The binder covers a mostly helical surface on a bacterial RNA polymerase sigma factor, where aromatic and aliphatic side chains lie among glutamates, glutamines and lysines.

Target sequence: MEFEKIYQLYFREVFLYVRSLTPDEVTAEEIAQETFVKALKSLNQFDGRKDIRAWLFTIAKNTYFSYCRRKKHDADWTEYENIVDVGVHFAENLVNEEKAFLIHKFLHNMEEPYKEVFNLRVFGELSYEKIGTLFQKSSGWARVTFYRAKKKIEEYMEEQGYE

Starting 87-residue minibinder: SPAMTPADLTRELQALYDDALAVIDASAASEDLRERARRFLRFLLRPFRGEFLDGSGRAIITESDALHRIASRFESQTGFLKDQVNQ

The predicted pose of the binder on its target:
């Protein structure tokens, strides 16, 4: 099977797998693209008797963990970029004083660990790796927990007539 | 981001392609890896060498934000390719 066909058949599945590890669509696409370039290099090592999806997901998982390690090394720059993107978007919502009050009111009553993880990420500007360490959990746990907190807030704000 | 036209995209993709090809050709990597990288580079560029294709074969993409995303994707792909052949 030619590599280009493997890319065409499996890119979307690898992308969706990486999206389950990170909520950042741009990061997920970059990791998926890097995964396939690594697969290109390693193609001769693939045991054709094994499931090609399992092989690609292994590379994707390892690529994601390598990204997390590089991000830990460059934490301030990458986390500042992500924090600025989330913070700028979230800050745009907070320019509206009515929205800001509603969001903080909802956060005040939000159950843990969602409240603390959200506050550490958005207002504390901590990386998912550092948040995970604080809770004695993985960076992946922190990312999923933050996503759930963000989704709860978005649903609440939609109910209040905001988007 | 400045407005991007399909002609701007074509020019940018060609520039990225030429640069990546030069890096691949100059690499100390095995000829097998270099040839696989060249083939994949051509494959990634194929839809945009004057052809934007859907299932009907028509050029569809004219929105500037979509063109910027295509350019950014190809830049990332060629960057990863250059890195892999030089490891």
């Amino acid at each position: 099977m030619e590599f280009e066909k493997i890319y065409q058949l499996y890119f979307r599945e690898v992308f969706l797998y990486v999206r389950s590890l990170t909520p950042d669509e741009v990061t997920a696409e970059e990791i998926a693209q890097e995964t396939f370039v690594k697969a290109l290099k390693s193609l001769n090592q693939f045991d054709g008797r094994k499931d090609i999806r399992a092989w690609l997901f292994t590379i994707a998982k390892n690529t994601y963990f390598s990204y997390c390690r590089r991000k830990k090394h460059d934490a301030d720059w990458t986390e500042y970029e992500n924090i600025v993107d989330v913070g700028v978007h979230f800050a745009e919502n907070l320019v509206n004083e009515e929205k800001a009050f509603l969001i903080h009111k909802f956060l005040h009553n939000m159950e843990e660990p969602y409240k603390e993880v959200f506050n550490l990420r958005v207002f504390g500007e901590l990386s998912y790796e550092k948040i995970g360490t604080l809770f004695q959990k993985s960076s992946g746990w922190a990312r999923v927990t933050f996503y759930r907190a963000k989704k709860k807030i978005e649903e609440y704000m939609e109910e209040q007539g905001y988007e | 981001s400045p407005a991007m036209t399909p002609a701007d995209l074509t020019r940018e993709l060609q520039a990225l392609y030429d640069d990546a090809l030069a890096v691949i050709d100059a690499s100390a990597a095995s000829e097998d890896l270099r040839e696989r990288a060249r083939r994949f580079l051509r494959f990634l560029l194929r839809p945009f060498r004057g052809e934007f294709l859907d299932g009907s074969g028509r050029a569809i993409i004219t929105e500037s934000d979509a063109l910027h995303r295509i350019a950014s994707r190809f830049e990332s792909q060629t960057g990863f390719l250059k890195d892999q052949v030089n490891q």

The binder meets this surface with its second and third helices. Each mutant is made from, and compared with, the best design so far, called the parent. All structures and binding effects are computed rather than measured, and may be mistaken.

## Positions 37 and 43

What happens when helix 2 takes p.Ala37Leu and p.Phe43Leu? The result is a large predicted loss, with no reliable binding pose. The parent's Phe43 lies against target Glu4, Tyr7 and Gln8, while its Ala37 grazes target Leu40. Losing the ring or crowding the alanine's space could be responsible.

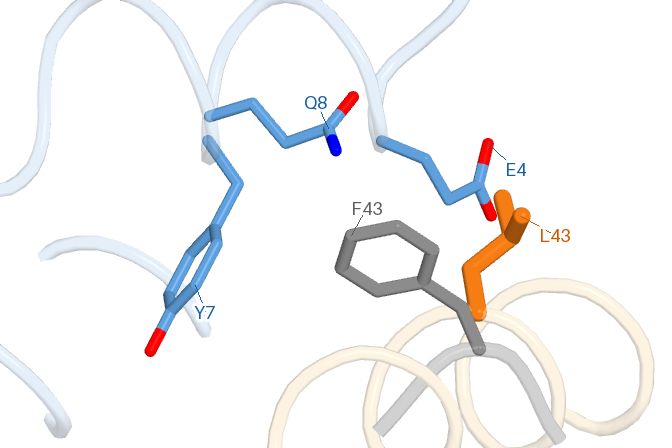
p.Phe43Leu overlaid on the parent's pose, with the old side chain gray, the new one orange, and target Glu4, Tyr7 and Gln8 blue. Dashes in these pictures mark polar contacts in a single prediction; only those that persist from model to model count as bonds in the text.

## Position 76

How does p.Ser76Arg fare in helix 3? It is computed to be unfavorable. The serine only brushes target Glu30, and although arginine offers a complementary charge, the mutant cannot be placed with confidence.

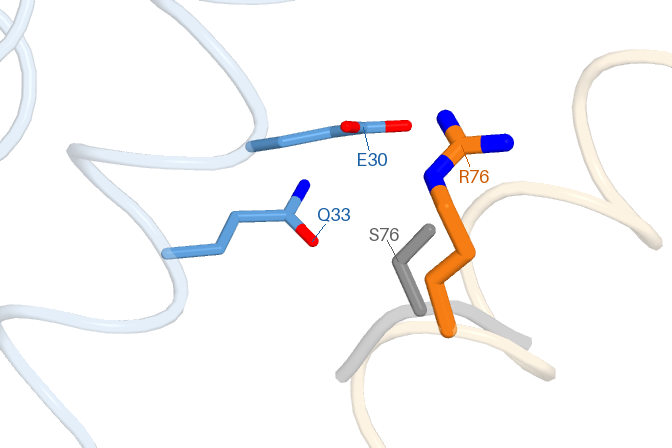
p.Ser76Arg beside target Glu30 and Gln33.

## Positions 35 and 77

What follows from p.Glu35Arg with p.Gln77Phe? The predicted effect is strongly negative, and the pose becomes uncertain. Binder Glu35 has no lasting target contact, whereas binder Gln77 hydrogen-bonds to target Tyr7 and Gln33. A phenyl ring cannot make those bonds, which may contribute.

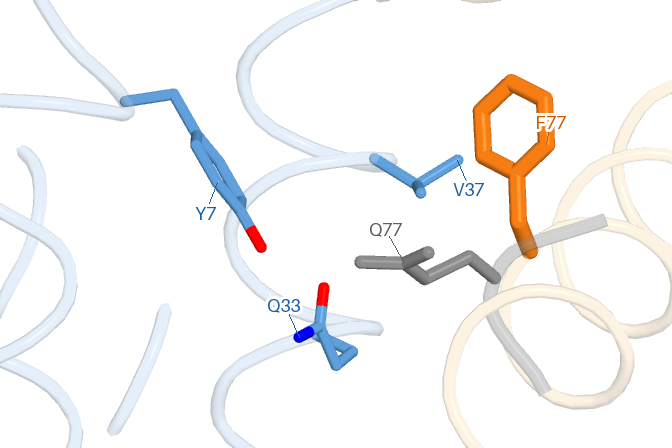
p.Gln77Phe on the parent's pose, near target Tyr7, Gln33 and Val37.

## Position 39

What does reversing a charge with p.Arg39Asp do? It brings a large predicted loss and leaves no dependable complex. The helix 2 arginine rests against target Glu4, so aspartate probably puts like charges together.

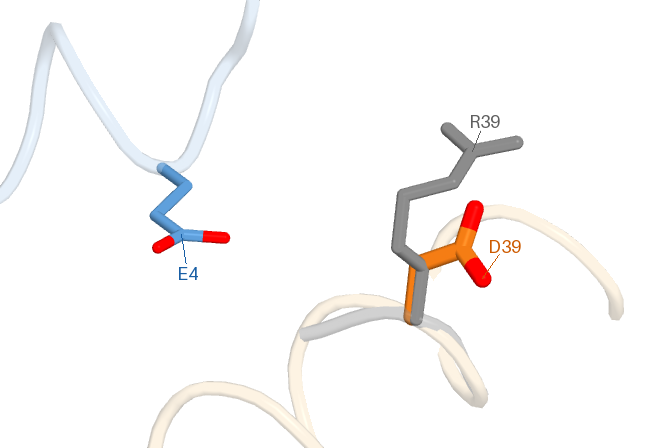
p.Arg39Asp beside target Glu4.

## Position 80

How does a bigger ring, p.Phe80Trp, affect helix 3? It is computed to be highly unfavorable. The phenylalanine nestles among target Glu30, Gln33, Glu34 and Val37. The mutant finds no convincing fit, suggesting that tryptophan is too bulky here.

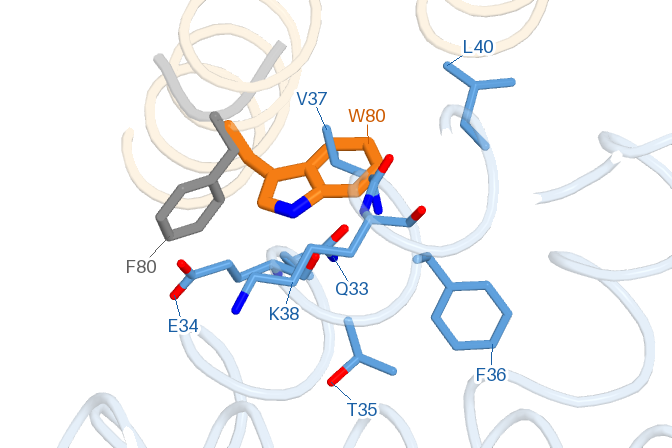
p.Phe80Trp on the parent's pose, with target Gln33 through Lys38 and Leu40.

## Positions 32 and 33

What comes of pairing p.Asp32Phe with p.Leu33Asn? A large loss is predicted, with the binder's placement unresolved. In the parent, Asp32 skims target Asn44 and Leu33 leans on target Lys41. Asparagine may pack poorly against the lysine's hydrocarbon stem, though the new ring could also interfere.

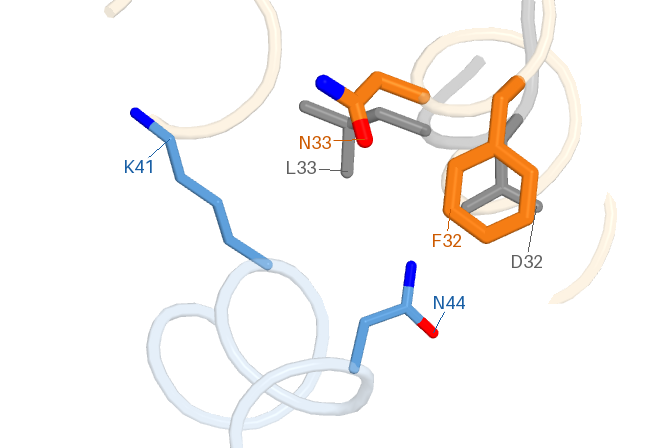
p.Asp32Phe and p.Leu33Asn on the parent's pose, near target Lys41 and Asn44.

## Position 80 again

What about a small polar side chain, p.Phe80Asn? The predicted effect is strongly negative, and no trustworthy pose emerges. Asparagine presumably cannot cover the target patch from Glu30 to Val37. Together with the tryptophan result, this suggests a close match to phenylalanine's size and shape.

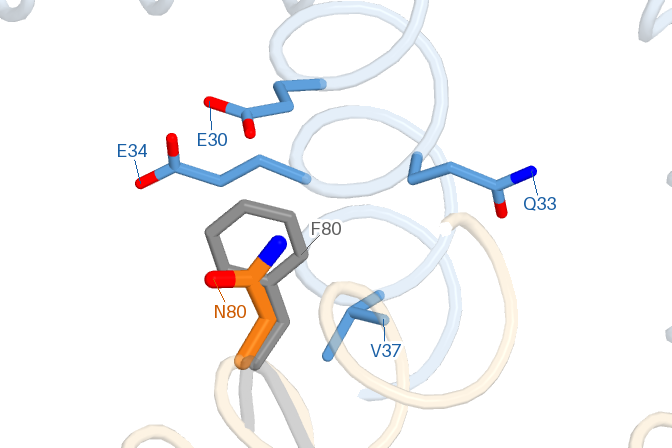
p.Phe80Asn on the parent's pose, among target Glu30, Gln33, Glu34 and Val37.

## Position 33

How does helix 2 respond to p.Leu33Phe? The change is computed to be favorable, and this mutant becomes the parent. Leucine packs against target Lys41 alone, while phenylalanine also reaches target Leu40, plausibly burying more nonpolar surface. Binder Arg39 gains contact with target Glu2 as well.

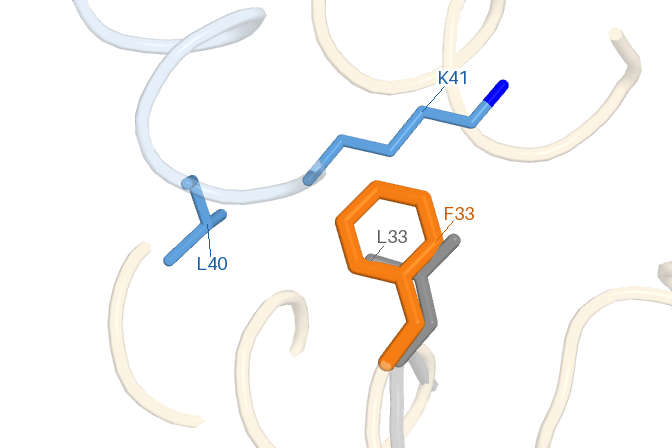
p.Leu33Phe beside target Leu40 and Lys41.

## Positions 76 and 86

What do p.Ser76Arg and p.Asn86Arg do in helix 3? They give a predicted loss. Binder Arg76 forms a salt bridge with target Glu30, while position 86 makes no steady contact before or after. Binder Phe40 gains a backbone hydrogen bond to target Glu4, and binder Arg39 loses its packing against target Glu2. These contacts do not clearly explain the outcome.

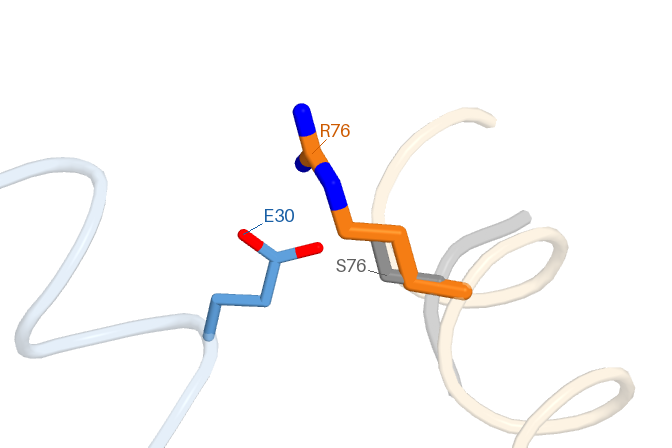
p.Ser76Arg beside target Glu30.

## Position 77

What does p.Gln77Phe do alone? Its predicted effect is negative. The ring reaches target Phe36, Val37 and Leu40 but gives up hydrogen bonds to target Tyr7 and Gln33. Binder Arg36 and Phe40 also stop packing against target Leu40, so the new contacts seem to come at the expense of existing ones.

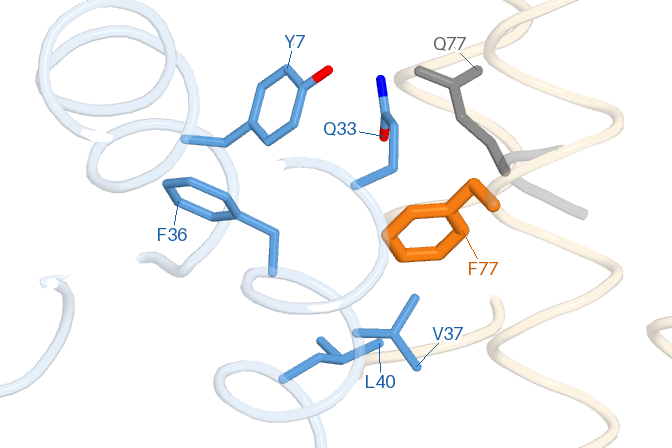
p.Gln77Phe among target Tyr7, Gln33, Phe36, Val37 and Leu40.

## Position 44

How does p.Leu44Gln turn out in helix 2? It is a large predicted loss, without a credible docked arrangement. The leucine sits against the ring of target Tyr7, and a polar amide is probably a poor substitute for that hydrophobic contact.

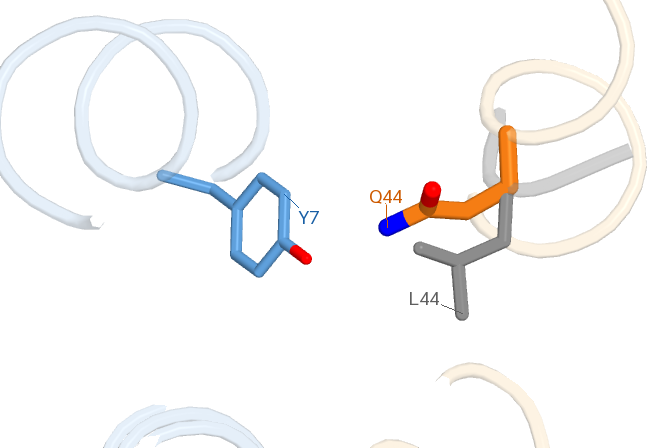
p.Leu44Gln on the parent's pose, beside target Tyr7.

## Positions 77 and 84

What if p.Gln77Phe comes with p.Gln84Ala? The pair is computed to be unfavorable. Binder Phe77 again trades hydrogen bonds for nonpolar packing. Binder Ala84 keeps a backbone hydrogen bond to target Lys41 but loses glutamine's packing against target Val37, Lys38 and Lys41. Binder Arg39 also loses its salt bridge to target Glu2, and any of these losses could matter.

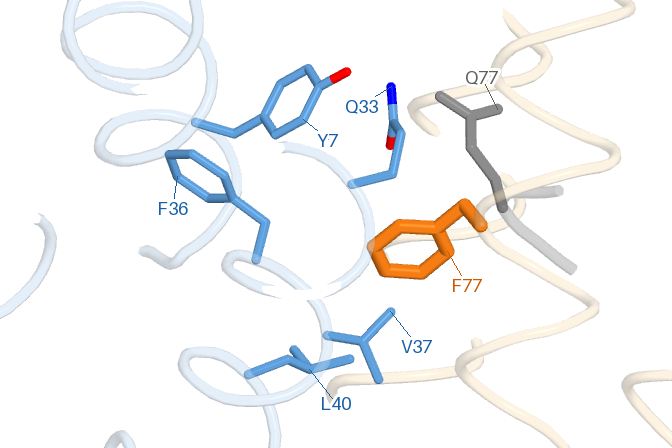
p.Gln77Phe in the double mutant, near target Tyr7, Gln33, Phe36, Val37 and Leu40.

## Position 76 again

How does p.Ser76Arg alone affect the current parent? The predicted effect is negative. A glancing contact with target Glu30 becomes packing and a salt bridge, so the contacts leave the loss unexplained. An extra ion pair need not improve a design.

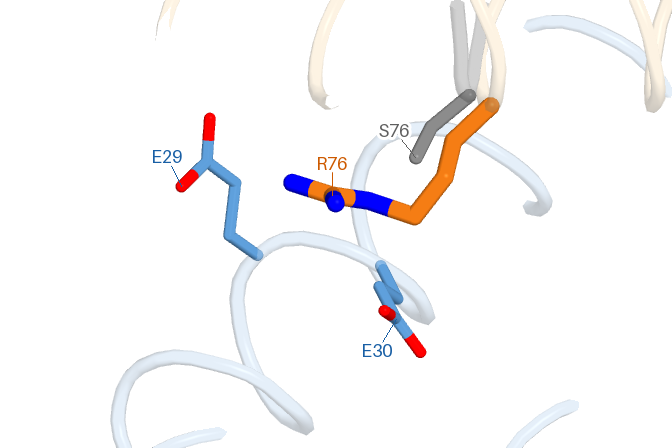
p.Ser76Arg near target Glu29 and Glu30.

## Positions 43 and 73

What results from p.Phe43Tyr plus p.Arg73Gln? The predicted loss is large, and the binding geometry is in doubt. This parent's Arg73 only grazes target Glu29 and Gln33, while its Phe43 presses against target Glu4, Tyr7 and Gln8. The added hydroxyl may fit badly there, but the two changes cannot be separated.

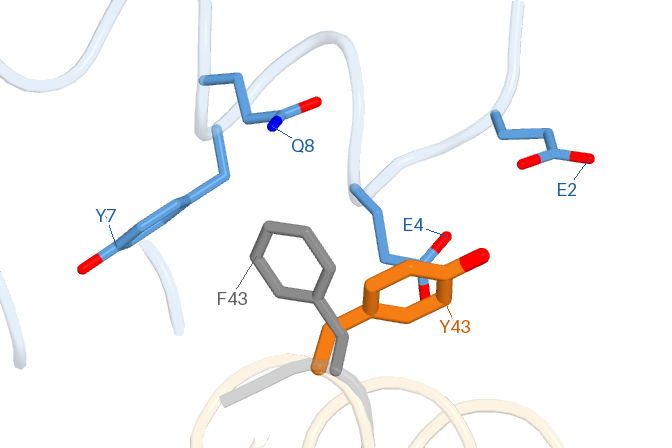
p.Phe43Tyr on the parent's pose, near target Glu2, Glu4, Tyr7 and Gln8.

## Positions 40 and 84

Where do p.Phe40Tyr and p.Gln84His lead? They are computed to be very unfavorable, yielding no well-defined complex. Binder Phe40 contacts target Phe3, Tyr7 and Leu40, a largely nonpolar patch where burying a hydroxyl could be costly. Histidine might also disturb the glutamine's fit against target Val37, Lys38 and Lys41.

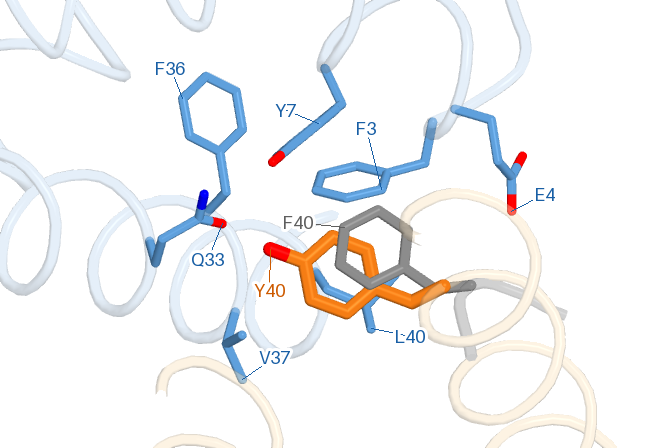
p.Phe40Tyr on the parent's pose, with target residues including Phe3, Tyr7 and Leu40.

## Positions 47 and 83

What happens with p.Pro47Gln and p.Asp83Glu? They bring a large predicted gain, and both pass into the new parent. Binder Gln47 hydrogen-bonds to target Gln8, where proline has no steady contact, and position 83 remains unengaged. Replacing proline may also stabilize helix 2, although neither change is tested alone.

Elsewhere, binder Phe40 and Arg73 gain backbone hydrogen bonds to target Glu4 and Gln33, respectively. Binder Arg36 loses packing against target Leu40, and binder Gln77 loses a side-chain hydrogen bond to target Gln33.

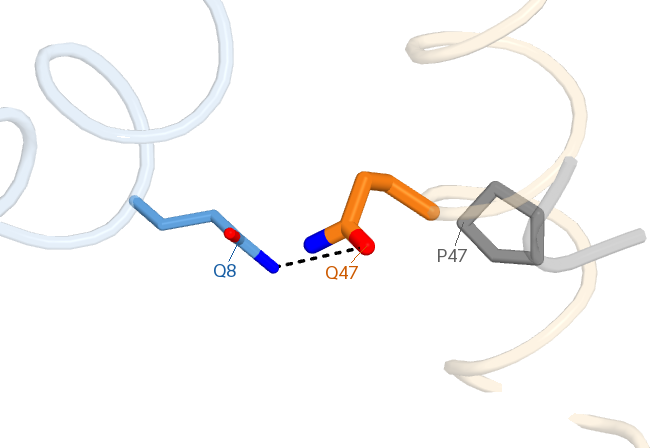
p.Pro47Gln beside target Gln8.

## Position 84

How does adding a charge through p.Gln84Glu play out? The predicted effect is about neutral, so the parent stays. Glutamate preserves packing against target Val37 and Lys41 and adds a salt bridge to that lysine. The cost of shedding water from the charges may offset their attraction.

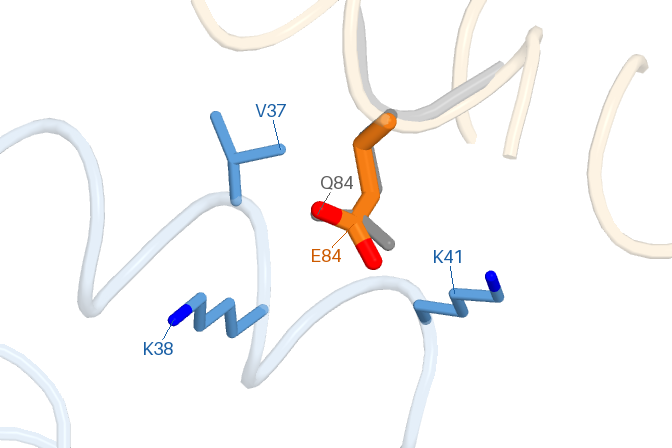
p.Gln84Glu near target Val37, Lys38 and Lys41.

## Position 77 again

What does shortening a side chain with p.Gln77Ala do? It produces a predicted loss. Alanine still touches target Gln33 but makes no hydrogen bonds to it, and binder Arg73 and Ser76 lose theirs to the same residue. The glutamine appears to support a shared polar network.

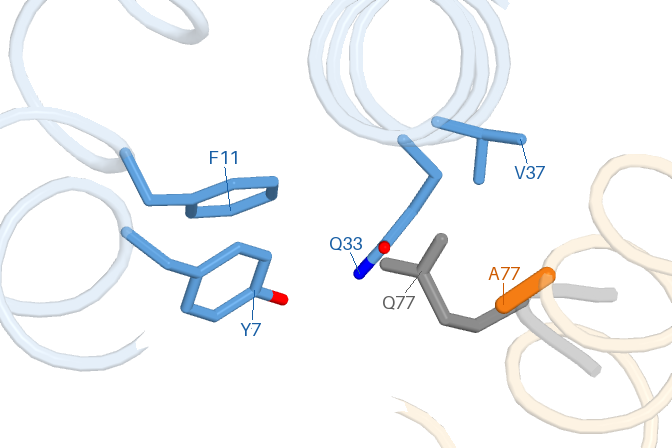
p.Gln77Ala near target Tyr7, Phe11, Gln33 and Val37.

## What the predictions favor

The best design carries p.Leu33Phe, p.Pro47Gln and p.Asp83Glu. It shows a large predicted gain over the start and has a confidently modelled interface.

Final sequence: SPAMTPADLTRELQALYDDALAVIDASAASEDFRERARRFLRFLLRQFRGEFLDGSGRAIITESDALHRIASRFESQTGFLKEQVNQ

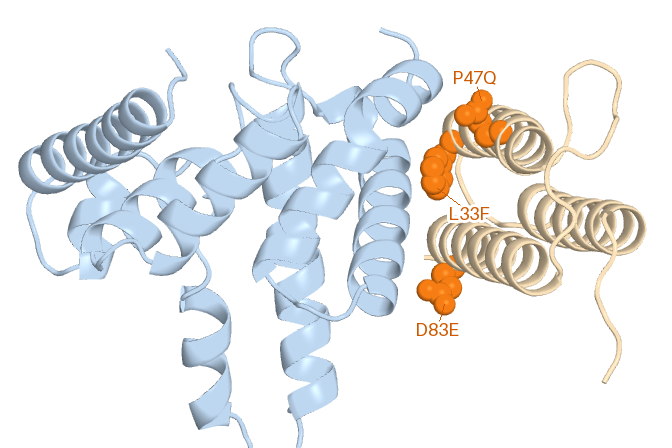
The final complex, with the target pale blue, the binder pale orange and side chains that differ from the start as orange spheres.

The predictions favor a hydrophobic framework on the binder: Phe33 against target Leu40 and Lys41, Phe40, Phe43 and Leu44 around target Tyr7, and Phe80 and Leu81 over target Val37. They pair it with polar binder residues, namely Arg39 near target Glu2 and Glu4, Gln47 at target Gln8, and Gln77 at target Gln33. Binder position 84 accepts glutamine or glutamate.

They disfavor a binder with aspartate at 39, glutamine at 44, arginine at 76, phenylalanine or alanine at 77, or tryptophan or asparagine at 80. Replacing binder Phe40 or Phe43 also looks risky, though that evidence comes only from paired changes. Overall, they favor well-fitted rings and glutamine hydrogen bonds over additional salt bridges.